The binder covers a largely helical surface of a SnoaL-like polyketide cyclase from Burkholderia. Helices and neighbouring strands supply a patch of phenylalanine, leucine and methionine side chains, accompanied by serines, a lysine and an aspartate. Near the target's C-terminus, a tyrosine, a threonine and a tryptophan extend the site.

Target sequence: MEDTMIAVVRSLYTDVFDTGNCPAVNNHYHDDAVCHFNGKDLSVESLKSSMRDFVAAHSDIRTTIESVFASGDRTFARLVRDVTEKESGRSRRINIMVEKRFVGDKVKELWFMVDDDQYRNTWAR

The binder is a nanobody of 115 residues, with this starting sequence: QLQLVESGGGLVQAGGSMRLSCAASRNLDNFYAGWHRQAPGKQRELVAKIEDDEIYYADSVKGRFTISRDNTKNTVYLQMNSLKVEDTAVYYCAAQHEIFGVLYWGQGTQVTVSS

In silico complex, binder last:
């Protein structure tokens, strides 16, 4: 149901990512879910590991859902995530577009496209 | 969460060689890793990076510098050969986890190339 999928998307940011409740990812993702992050394939375990590091290193994590909609077994969301780095005190903004495919009420596959100023300023040519 | 410690800097004659090491406090699998430098009065610039199996060098150091890493020792190296006075800078190790990762910097190590 599309309303259920949108509720899962909203719950992930209020209950999991913004609060650091990383174990709750298991409640919303199939164990064998596949994550695509900027063209790289990742397991759910790699995603959870990255979330732990991210949450540990930042304060004032806030995700704003700029838009979200569902069609069939898919959701699309455009997100803005504002954070403060604990070590530097520096604030930064991360722009995210994410498509999720559901099987039942859990995510089976997802595609993140992420624009992080820090990556662009540090590693990109 | 991740500490990076550079070593190996110092004073060297132009034309000489030097090897920098960056010891990480944990495994660097799935991290971008590399070296930046900042010369006096200039902005920090990327010198070399390892991204998965791909290596990049800035044009100014290509053919003279070699980046490598030893995952069993959690260490990234920068071999610098044919050093020039313009290579004089503070060299910083950097690492960033590929997914939602924080960018980590070392404290830097001074490299001074005398004529």
């Amino acid at each position: 149901m599309e309303d259920t999928m949108i509720a899962v998307v909203r719950s992930l940011y209020t209950d999991v990512f913004d609060t650091g409740n990383c174990p709750a990812v298991n409640n919303h993702y199939h164990d064998d879910a596949v994550c695509h992050f900027n063209g790289k394939d990742l397991s759910v375990e790699s995603l959870k590991s990255s979330m732990r590091d991210f949450v540990a290193a930042h304060s004032d994590i806030r995700t704003t859902i700029e838009s979200v909609f569902a069609s069939g077994d898919r959701t699309f969301a455009r997100l803005v995530r504002d954070v403060t780095e604990k070590e530097s005190g520096r604030s930064r903004r991360i722009n995210i577009m994410v498509e999720k495919r559901f099987v039942g009420d859990k995510v089976k596959e997802l595609w993140f496209m992420v624009d992080d100023d820090q990556y662009r300023n540090t590693w990109a040519r | 969460q991740l500490q990076l410690v550079e070593s190996g800097g110092g004073l060297v004659q132009a034309g000489g060689s030097m090897r920098l090491s960056c010891a990480a406090s944990r495994n660097l699998d799935n991290f971008y890793a590399g070296w930046h430098r900042q010369a006096p009065g200039k902005q920090r610039e990327l010198v070399a990076k390892i991204e998965d199996d791909e290596i990049y060098y800035a044009d100014s150091v290509k053919g003279r510098f070699t980046i490598s890493r030893d995952n069993t020792k959690n260490t990234v190296y920068l071999q610098m050969n044919s050093l020039k006075v313009e290579d004089t800078a503070v060299y910083y190790c950097a690492a960033q986890h590929e997914i939602f990762g924080v960018l980590y910097w070392g404290q830097g190590t001074q490299v001074t190339v005398s004529s």

Residues are numbered sequentially along each chain, without an antibody numbering scheme. Each design is made from, and compared with, the best one so far, called the parent. All structures and outcomes here are model predictions, untested by experiment.

## Design 1: position 99

The substitution p.Ile99Gln replaces a CDR3 isoleucine that rests against target Phe37, Leu42 and Ser50 and hydrogen-bonds to Ser50 through its backbone. This form of the binder is predicted to grip the target less tightly, so the parent stays. Its pose is uncertain, but a polar amide probably suits these largely hydrophobic neighbours poorly.

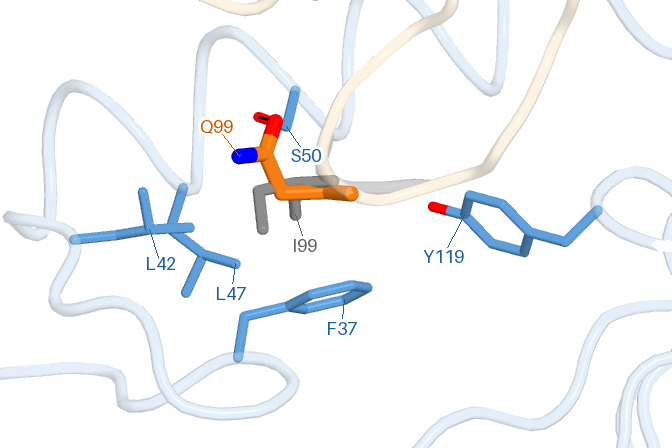
The p.Ile99Gln site, with the old side chain in gray, the new one in orange, and target Phe37, Leu42 and Ser50 in blue. Dashes in these pictures mark polar contacts in a single prediction; the text goes by what most predictions agree on, which may be fewer bonds.

## Design 2: position 96

In CDR3, p.Gln96His changes a glutamine that hydrogen-bonds to target Gln118 and Trp123 and lies against the latter. Under this variant, interaction is expected to be disfavoured, and the parent is kept. The histidine cannot be placed reliably; its rigid ring may fail to reproduce the amide's hydrogen bonds.

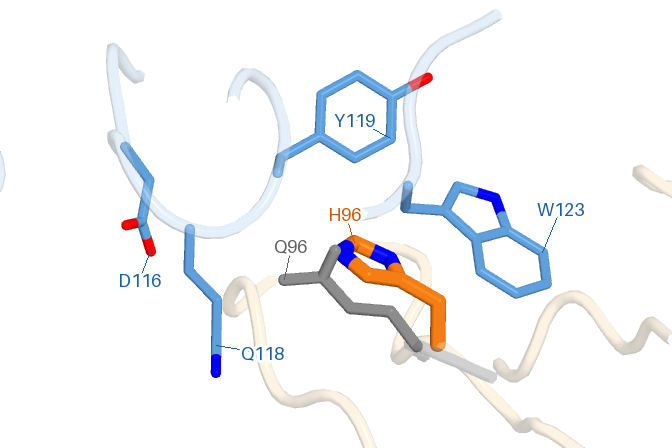
Binder p.Gln96His with target Asp116, Gln118, Tyr119 and Trp123.

## Design 3: positions 56, 100 and 101

This design carries p.Tyr56Leu/p.Phe100Tyr/p.Gly101Asp. In the parent, CDR2 Tyr56 contacts target Arg125, CDR3 Phe100 contacts target Leu47 and Phe54, and the adjacent Gly101 grazes target Arg92 and Gln118. Predicted binding strength seems far lower than for the parent, which stays. No dependable pose emerges. Adding a hydroxyl and a charge near a hydrophobic patch could be costly, but the individual effects cannot be separated.

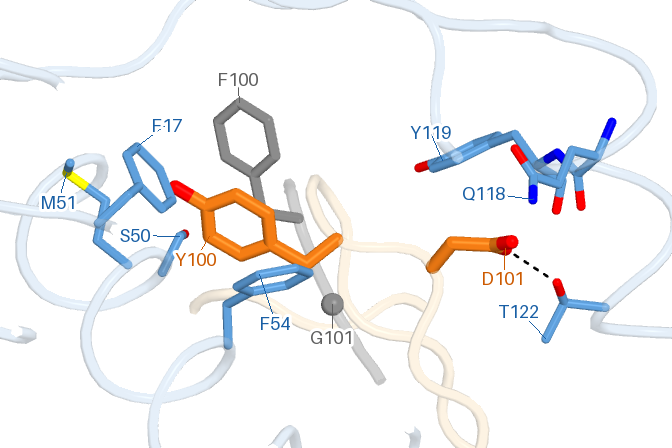
Binder p.Phe100Tyr/p.Gly101Asp with target Phe17, Met51, Phe54, Gln118 and Tyr119.

## Design 4: position 100

With p.Phe100Leu, a smaller aliphatic side chain replaces the ring that meets target Leu47 and Phe54. In the model, it seems that this variant binds less strongly than the parent, and it is dropped. Its contacts are unresolved, but the result suggests that size or aromatic shape matters here as well as hydrophobicity.

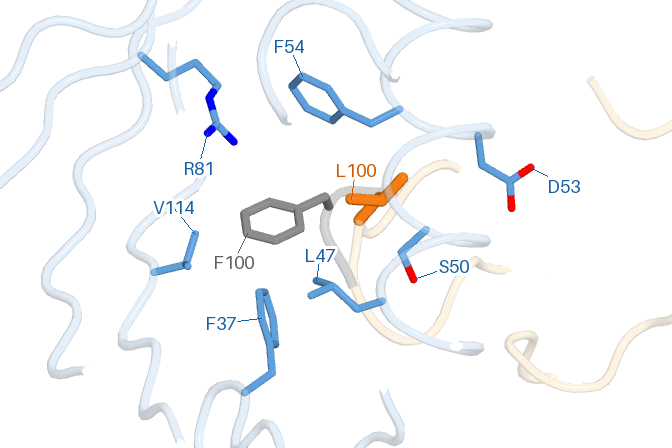
Binder p.Phe100Leu with target Phe37, Leu47, Ser50 and Phe54.

## Design 5: position 104

The substitution p.Tyr104Phe removes the hydroxyl from a CDR3 residue with no consistent target contact. It appears to impair predicted binding, so tyrosine stays. The variant has no trustworthy pose, and the parent's contacts do not explain the loss.

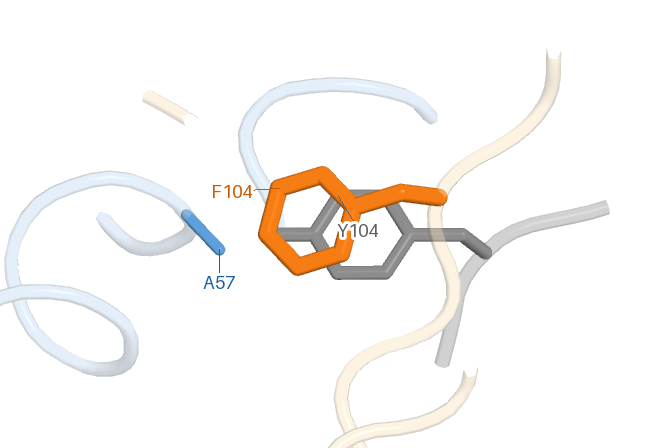
Binder p.Tyr104Phe with target Ala57.

## Design 6: positions 52, 100 and 101

Here p.Asp52Leu/p.Phe100Tyr/p.Gly101Lys alters the CDR2 aspartate salt-bridged to target Lys40, the phenylalanine on target Leu47 and Phe54, and the glycine skimming target Arg92 and Gln118. This form is predicted to grip far less tightly and is discarded. Its placement is unclear. Both the removed acid and the bulkier, more polar CDR3 may contribute.

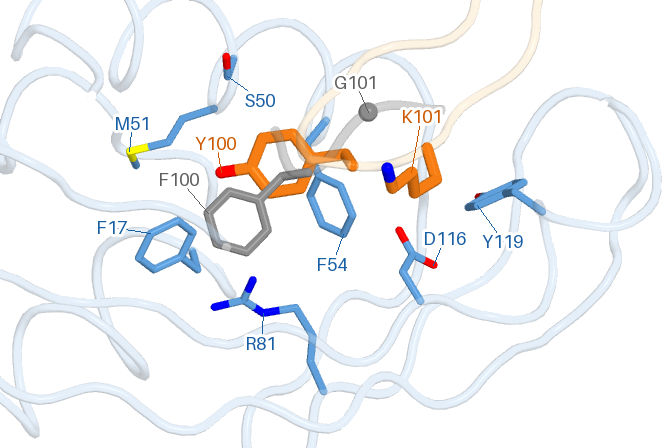
Binder p.Phe100Tyr/p.Gly101Lys with target Phe17, Phe54, Arg81, Asp116 and Tyr119.

## Design 7: position 56

In CDR2, p.Tyr56Asn shortens the side chain lying against target Arg125. Under this variant, interaction is expected to be disfavoured, and the parent stands. No reliable pose is available, but asparagine plausibly offers the arginine less surface than an aromatic ring does.

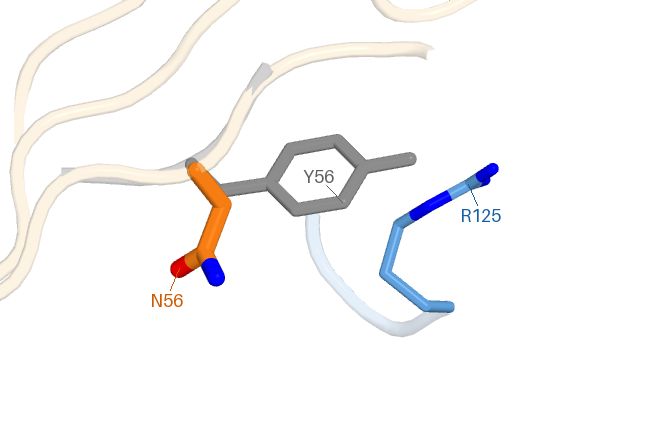
Binder p.Tyr56Asn, laid onto the parent's pose, with target Arg125.

## Design 8: position 96

The substitution p.Gln96Met puts a nonpolar chain of similar size in place of the amide bonded to target Gln118 and Trp123. Computed binding strength seems lower than for the parent, so glutamine remains. The new contacts are uncertain. Together with the histidine result, this suggests that the position needs both flexibility and hydrogen bonding.

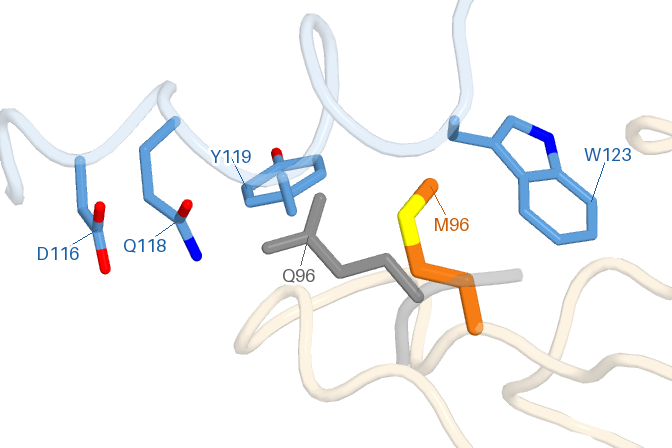
Binder p.Gln96Met with target Asp116, Gln118, Tyr119 and Trp123.

## Design 9: positions 94, 99 and 100

In CDR3, p.Ala94Trp/p.Ile99Lys/p.Phe100Thr enlarges the alanine touching target Trp123 and replaces the pair covering target Phe37, Leu42, Leu47, Ser50 and Phe54. From the prediction, it seems that this variant binds far less strongly than the parent, which is retained. The complex is not modelled with confidence. Polar groups on the hydrophobic patch are a likely cost, and the bulky tryptophan may add crowding.

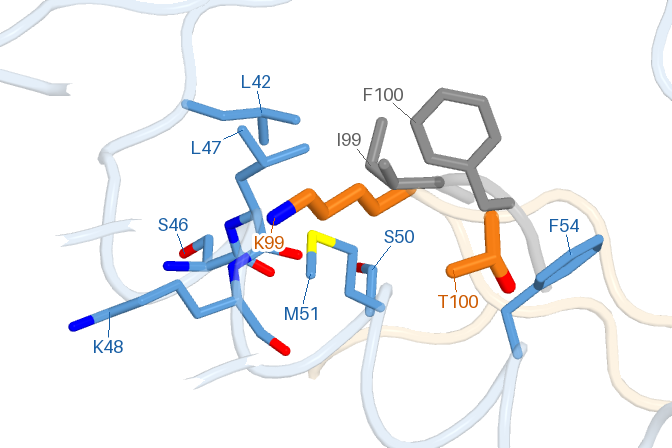
Binder p.Ile99Lys/p.Phe100Thr, laid onto the parent's pose, with target Leu42, Leu47, Ser50 and Phe54.

## Design 10: positions 56, 98 and 99

The set p.Tyr56Thr/p.Glu98Ile/p.Ile99Leu changes the tyrosine on target Arg125, the CDR3 glutamate salt-bridged to target Lys40, and the isoleucine on target Phe37, Leu42 and Ser50. It appears to impair modelled binding and is not carried forward. With three simultaneous changes and no settled pose, the loss cannot be assigned to any one.

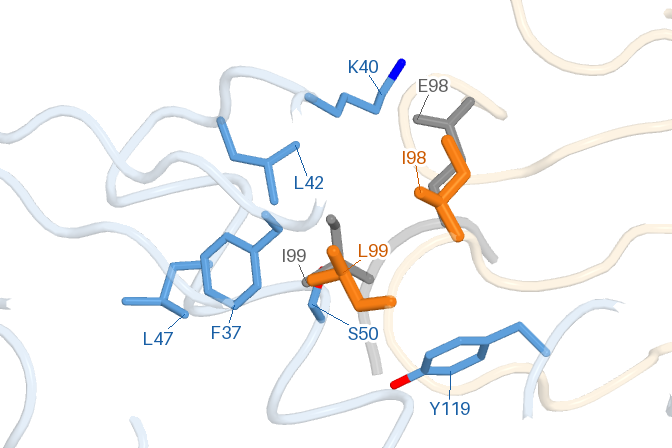
Binder p.Glu98Ile/p.Ile99Leu with target Phe37, Lys40, Leu42 and Ser50.

## Design 11: positions 26, 32 and 56

This design carries p.Arg26Leu/p.Tyr32Ala/p.Tyr56Arg. In CDR1, Arg26 pairs with target Asp53 and Tyr32 leans on target Tyr119 and Trp123, while CDR2 Tyr56 meets target Arg125. This form is predicted to grip much less tightly, leaving the parent in place. Its geometry is uncertain, but a lost salt bridge, lost aromatic packing and repulsion between arginines could all contribute.

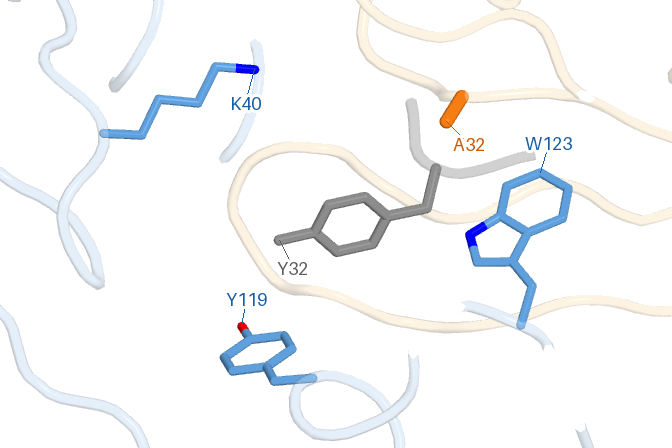
Binder p.Tyr32Ala with target Lys40, Tyr119 and Trp123.

## Design 12: positions 30, 94 and 97

The substitutions are p.Asn30Asp/p.Ala94Leu/p.His97Arg. CDR1 Asn30 has no lasting target contact; in CDR3, Ala94 touches target Trp123, and His97 touches and hydrogen-bonds to target Ser50. Under this variant, interaction is expected to be favoured, and it becomes the parent.

Binder Asp30 now hydrogen-bonds to target Ser46, and binder Leu94 keeps the tryptophan contact. The new arginine hydrogen-bonds to target Ser49, Ser50 and the Ser46 backbone, and forms a salt bridge with target Asp53. This polar network probably outweighs the losses elsewhere: binder His36 packing on target Trp123, and hydrogen bonds from binder Lys49 and Gln96 to target Trp123 and Gln118, respectively. No single substitution can be credited.

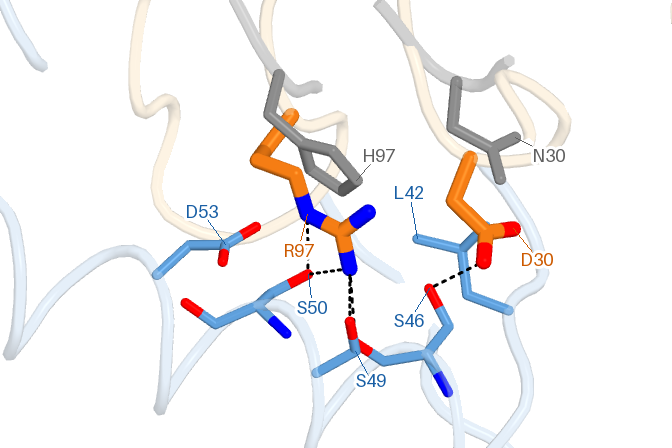
Binder p.Asn30Asp/p.His97Arg with target Leu42, Ser46, Ser49, Ser50 and Asp53.

## Design 13: positions 56, 97 and 104

With p.Tyr56Trp/p.Arg97Asn/p.Tyr104Asn, changes fall on the tyrosine against target Arg125, the arginine spanning the target serines and Asp53, and the tyrosine now brushing that same aspartate. Predicted binding strength seems far lower than for the parent, which stays. Binder Asn97 reaches only target Ser50, and neither of the other new residues holds a contact. Binder Gln1 and Leu103 also lose their links to target Asp53 and Gln118, respectively. The shrunken polar network is a plausible cause, though not an isolated one.

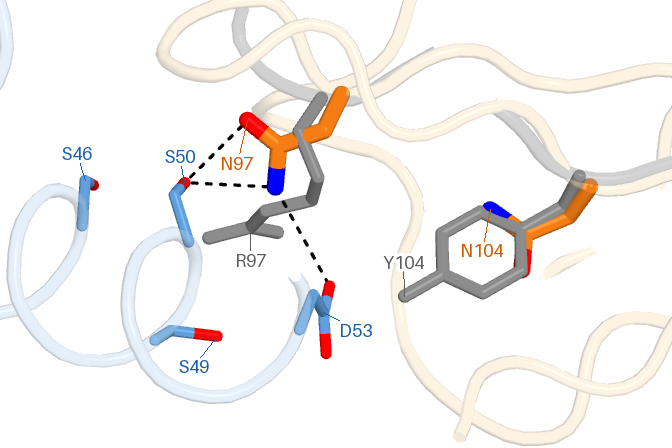
Binder p.Arg97Asn/p.Tyr104Asn with target Ser46, Ser49, Ser50 and Asp53.

## Design 14: position 98

Alone, p.Glu98Ile replaces a glutamate that in this parent lies against target Lys40 without a salt bridge. In the model, it seems that this variant binds more strongly, making it the new parent. The isoleucine contacts both target Lys40 and Leu42. Binder Asp30 also gains target Leu42, while binder Phe100 trades target Phe17 for Phe37. A nonpolar side chain probably suits the leucine and the lysine's hydrocarbon stem better than an unpaired acid does.

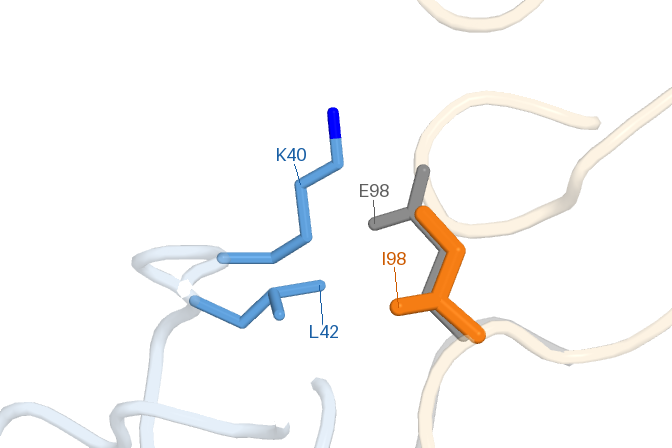
Binder p.Glu98Ile with target Lys40 and Leu42.

## Design 15: position 97

The substitution p.Arg97Gln removes the charge from a residue hydrogen-bonded to target Ser49 and Ser50 and salt-bridged to target Asp53. It appears to impair predicted binding, so arginine is kept. Glutamine touches target Ser50 and Asp53 but offers the acid only a neutral hydrogen bond. Binder Phe100 shifts back from target Phe37 to Phe17, and binder Val102 leaves target Ala57. Arginine's charge and reach probably both matter.

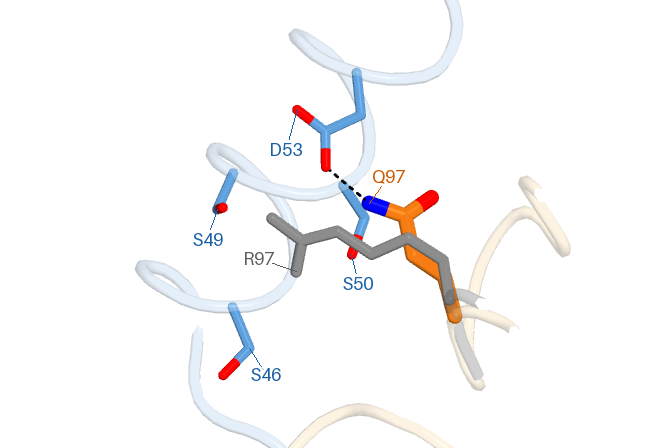
Binder p.Arg97Gln with target Ser46, Ser49, Ser50 and Asp53.

## Design 16: position 103

In CDR3, p.Leu103Ala trims a side chain resting on target Thr122. This form is predicted to grip the target more tightly and becomes the parent. Alanine hardly reaches the threonine, but binder Gln96 now packs against it and hydrogen-bonds to it. Binder His36 regains target Trp123, although binder Arg97 loses its hydrogen bond to target Ser50. Removing bulk may let neighbouring residues settle closer to the target's C-terminal helix.

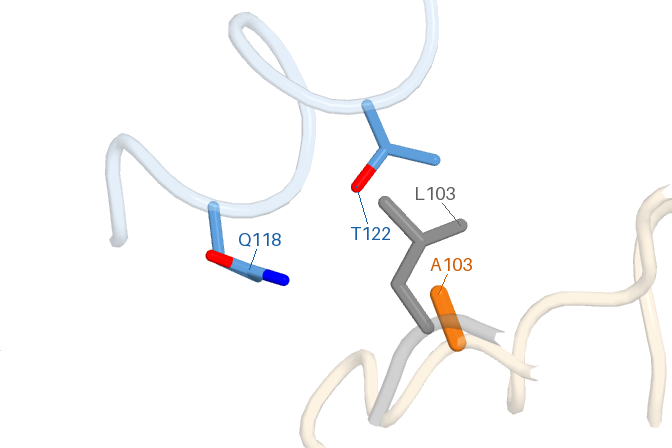
Binder p.Leu103Ala with target Gln118 and Thr122.

## Design 17: position 99

The substitution p.Ile99Leu moves the branch point of a residue now contacting target Cys35, Phe37, Leu42, Ser46, Leu47 and Ser50. Under this variant, interaction is expected to be essentially unaffected, and the parent stays. Leucine keeps the hydrophobic partners and adds target Phe112, but gives up both serines, including the backbone hydrogen bond to Ser50. Nearby, target Phe37 gains binder Ile98 and loses binder Phe100, while binder Tyr32 and Arg97 gain hydrogen bonds to target Asn38 and Ser49, respectively. These gains and losses presumably cancel.

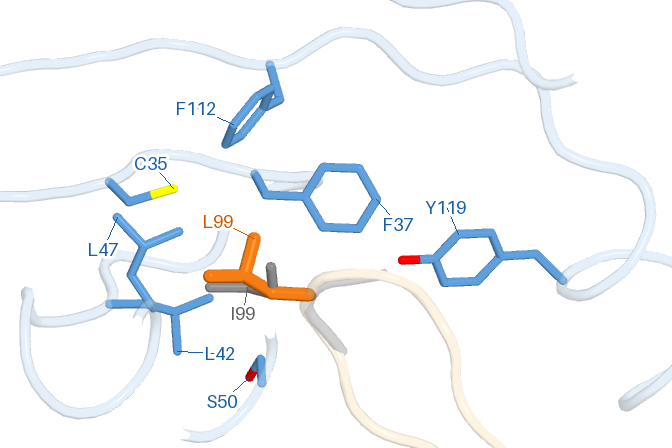
Binder p.Ile99Leu with target Cys35, Phe37, Leu42, Leu47 and Phe112.

## Design 18: positions 30, 99 and 102

The set p.Asp30Gly/p.Ile99Val/p.Val102Leu changes the aspartate on target Leu42 and Ser46, the isoleucine in the hydrophobic patch, and a CDR3 valine on target Asp53, Phe54 and Ala57. Computed binding strength seems far lower than for the parent, which is retained. Glycine makes only glancing contact, valine keeps just target Phe37, Leu42 and Ser50, and leucine exchanges target Phe54 for His58. Binder Phe100 loses target Leu47 and its backbone hydrogen bond to target Tyr119, and the salt bridge to target Lys40 passes from binder Asp52 to Glu51. Looser packing is a likely cause, with each substitution's share unknown.

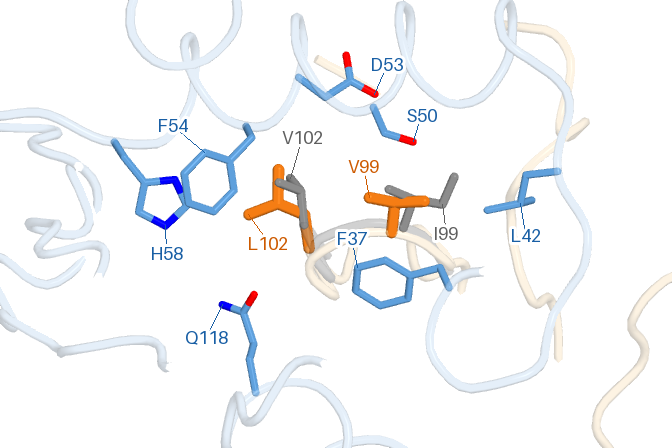
Binder p.Ile99Val/p.Val102Leu with target Phe37, Leu42, Ser50, Phe54 and His58.

## Design 19: position 30

In CDR1, p.Asp30Lys reverses the charge of the residue that touches target Leu42 and hydrogen-bonds to target Ser46. From the prediction, it seems that this variant binds far less strongly, and it is dropped. Lysine retains only the leucine contact. Binder Glu51 gains a salt bridge to target Lys40, but binder His36 and Ile99 lose packing on target Trp123 and Ser46, respectively, and binder Gln96 loses its hydrogen bond to target Thr122. A short hydrogen-bond acceptor probably fits beside the serine better than a long cation.

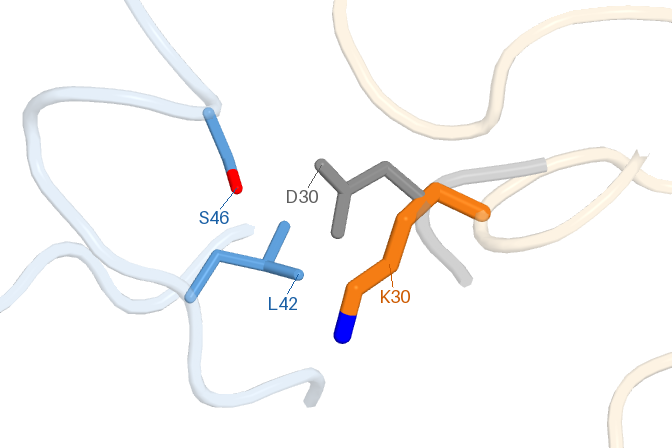
Binder p.Asp30Lys with target Leu42 and Ser46.

## The best design

Design 16 is the best overall, carrying p.Asn30Asp/p.Ala94Leu/p.His97Arg/p.Glu98Ile/p.Leu103Ala. It is predicted to bind far better than the starting nanobody, and its interface is modelled with confidence.

Final sequence: QLQLVESGGGLVQAGGSMRLSCAASRNLDDFYAGWHRQAPGKQRELVAKIEDDEIYYADSVKGRFTISRDNTKNTVYLQMNSLKVEDTAVYYCLAQRIIFGVAYWGQGTQVTVSS

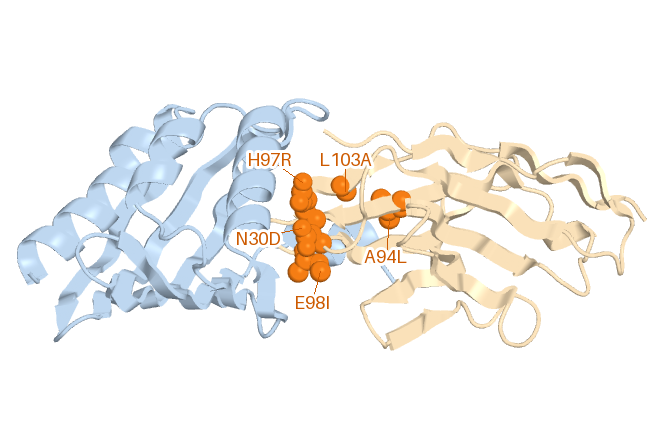
The whole final complex, with the target in pale blue, the binder in pale orange, and side chains that differ from the start as orange spheres.

## What this target wants from a binder

The predictions favour a hydrophobic CDR3 centre. Binder Ile98, Ile99, Phe100 and Val102 cover the target patch around Phe37, Leu42, Leu47 and Phe54, while the backbones of binder residues 98, 100 and 101 hydrogen-bond to target Tyr119. Position 99 accepts isoleucine or leucine, whereas position 100 prefers phenylalanine to leucine.

Around that centre, they favour matched polar groups on the binder: Asp30 for target Ser46, Arg97 and Arg26 for target Asp53, and Gln96 for target Thr122 and Trp123, with a small residue at binder position 103. Binder Asp52 pairs with target Lys40, and binder Tyr32, His36, Leu46, Lys49 and Leu94 surround target Trp123, although neither these residues nor Arg26 are varied alone.

The predictions argue against glutamine at binder position 97 or 99, lysine at 30, and histidine or methionine at 96. They also favour keeping the tyrosines at 56 and 104. Designs with a charged residue at 101 fare much worse, but both also carry tyrosine at 100, so it is the combination that the predictions warn against.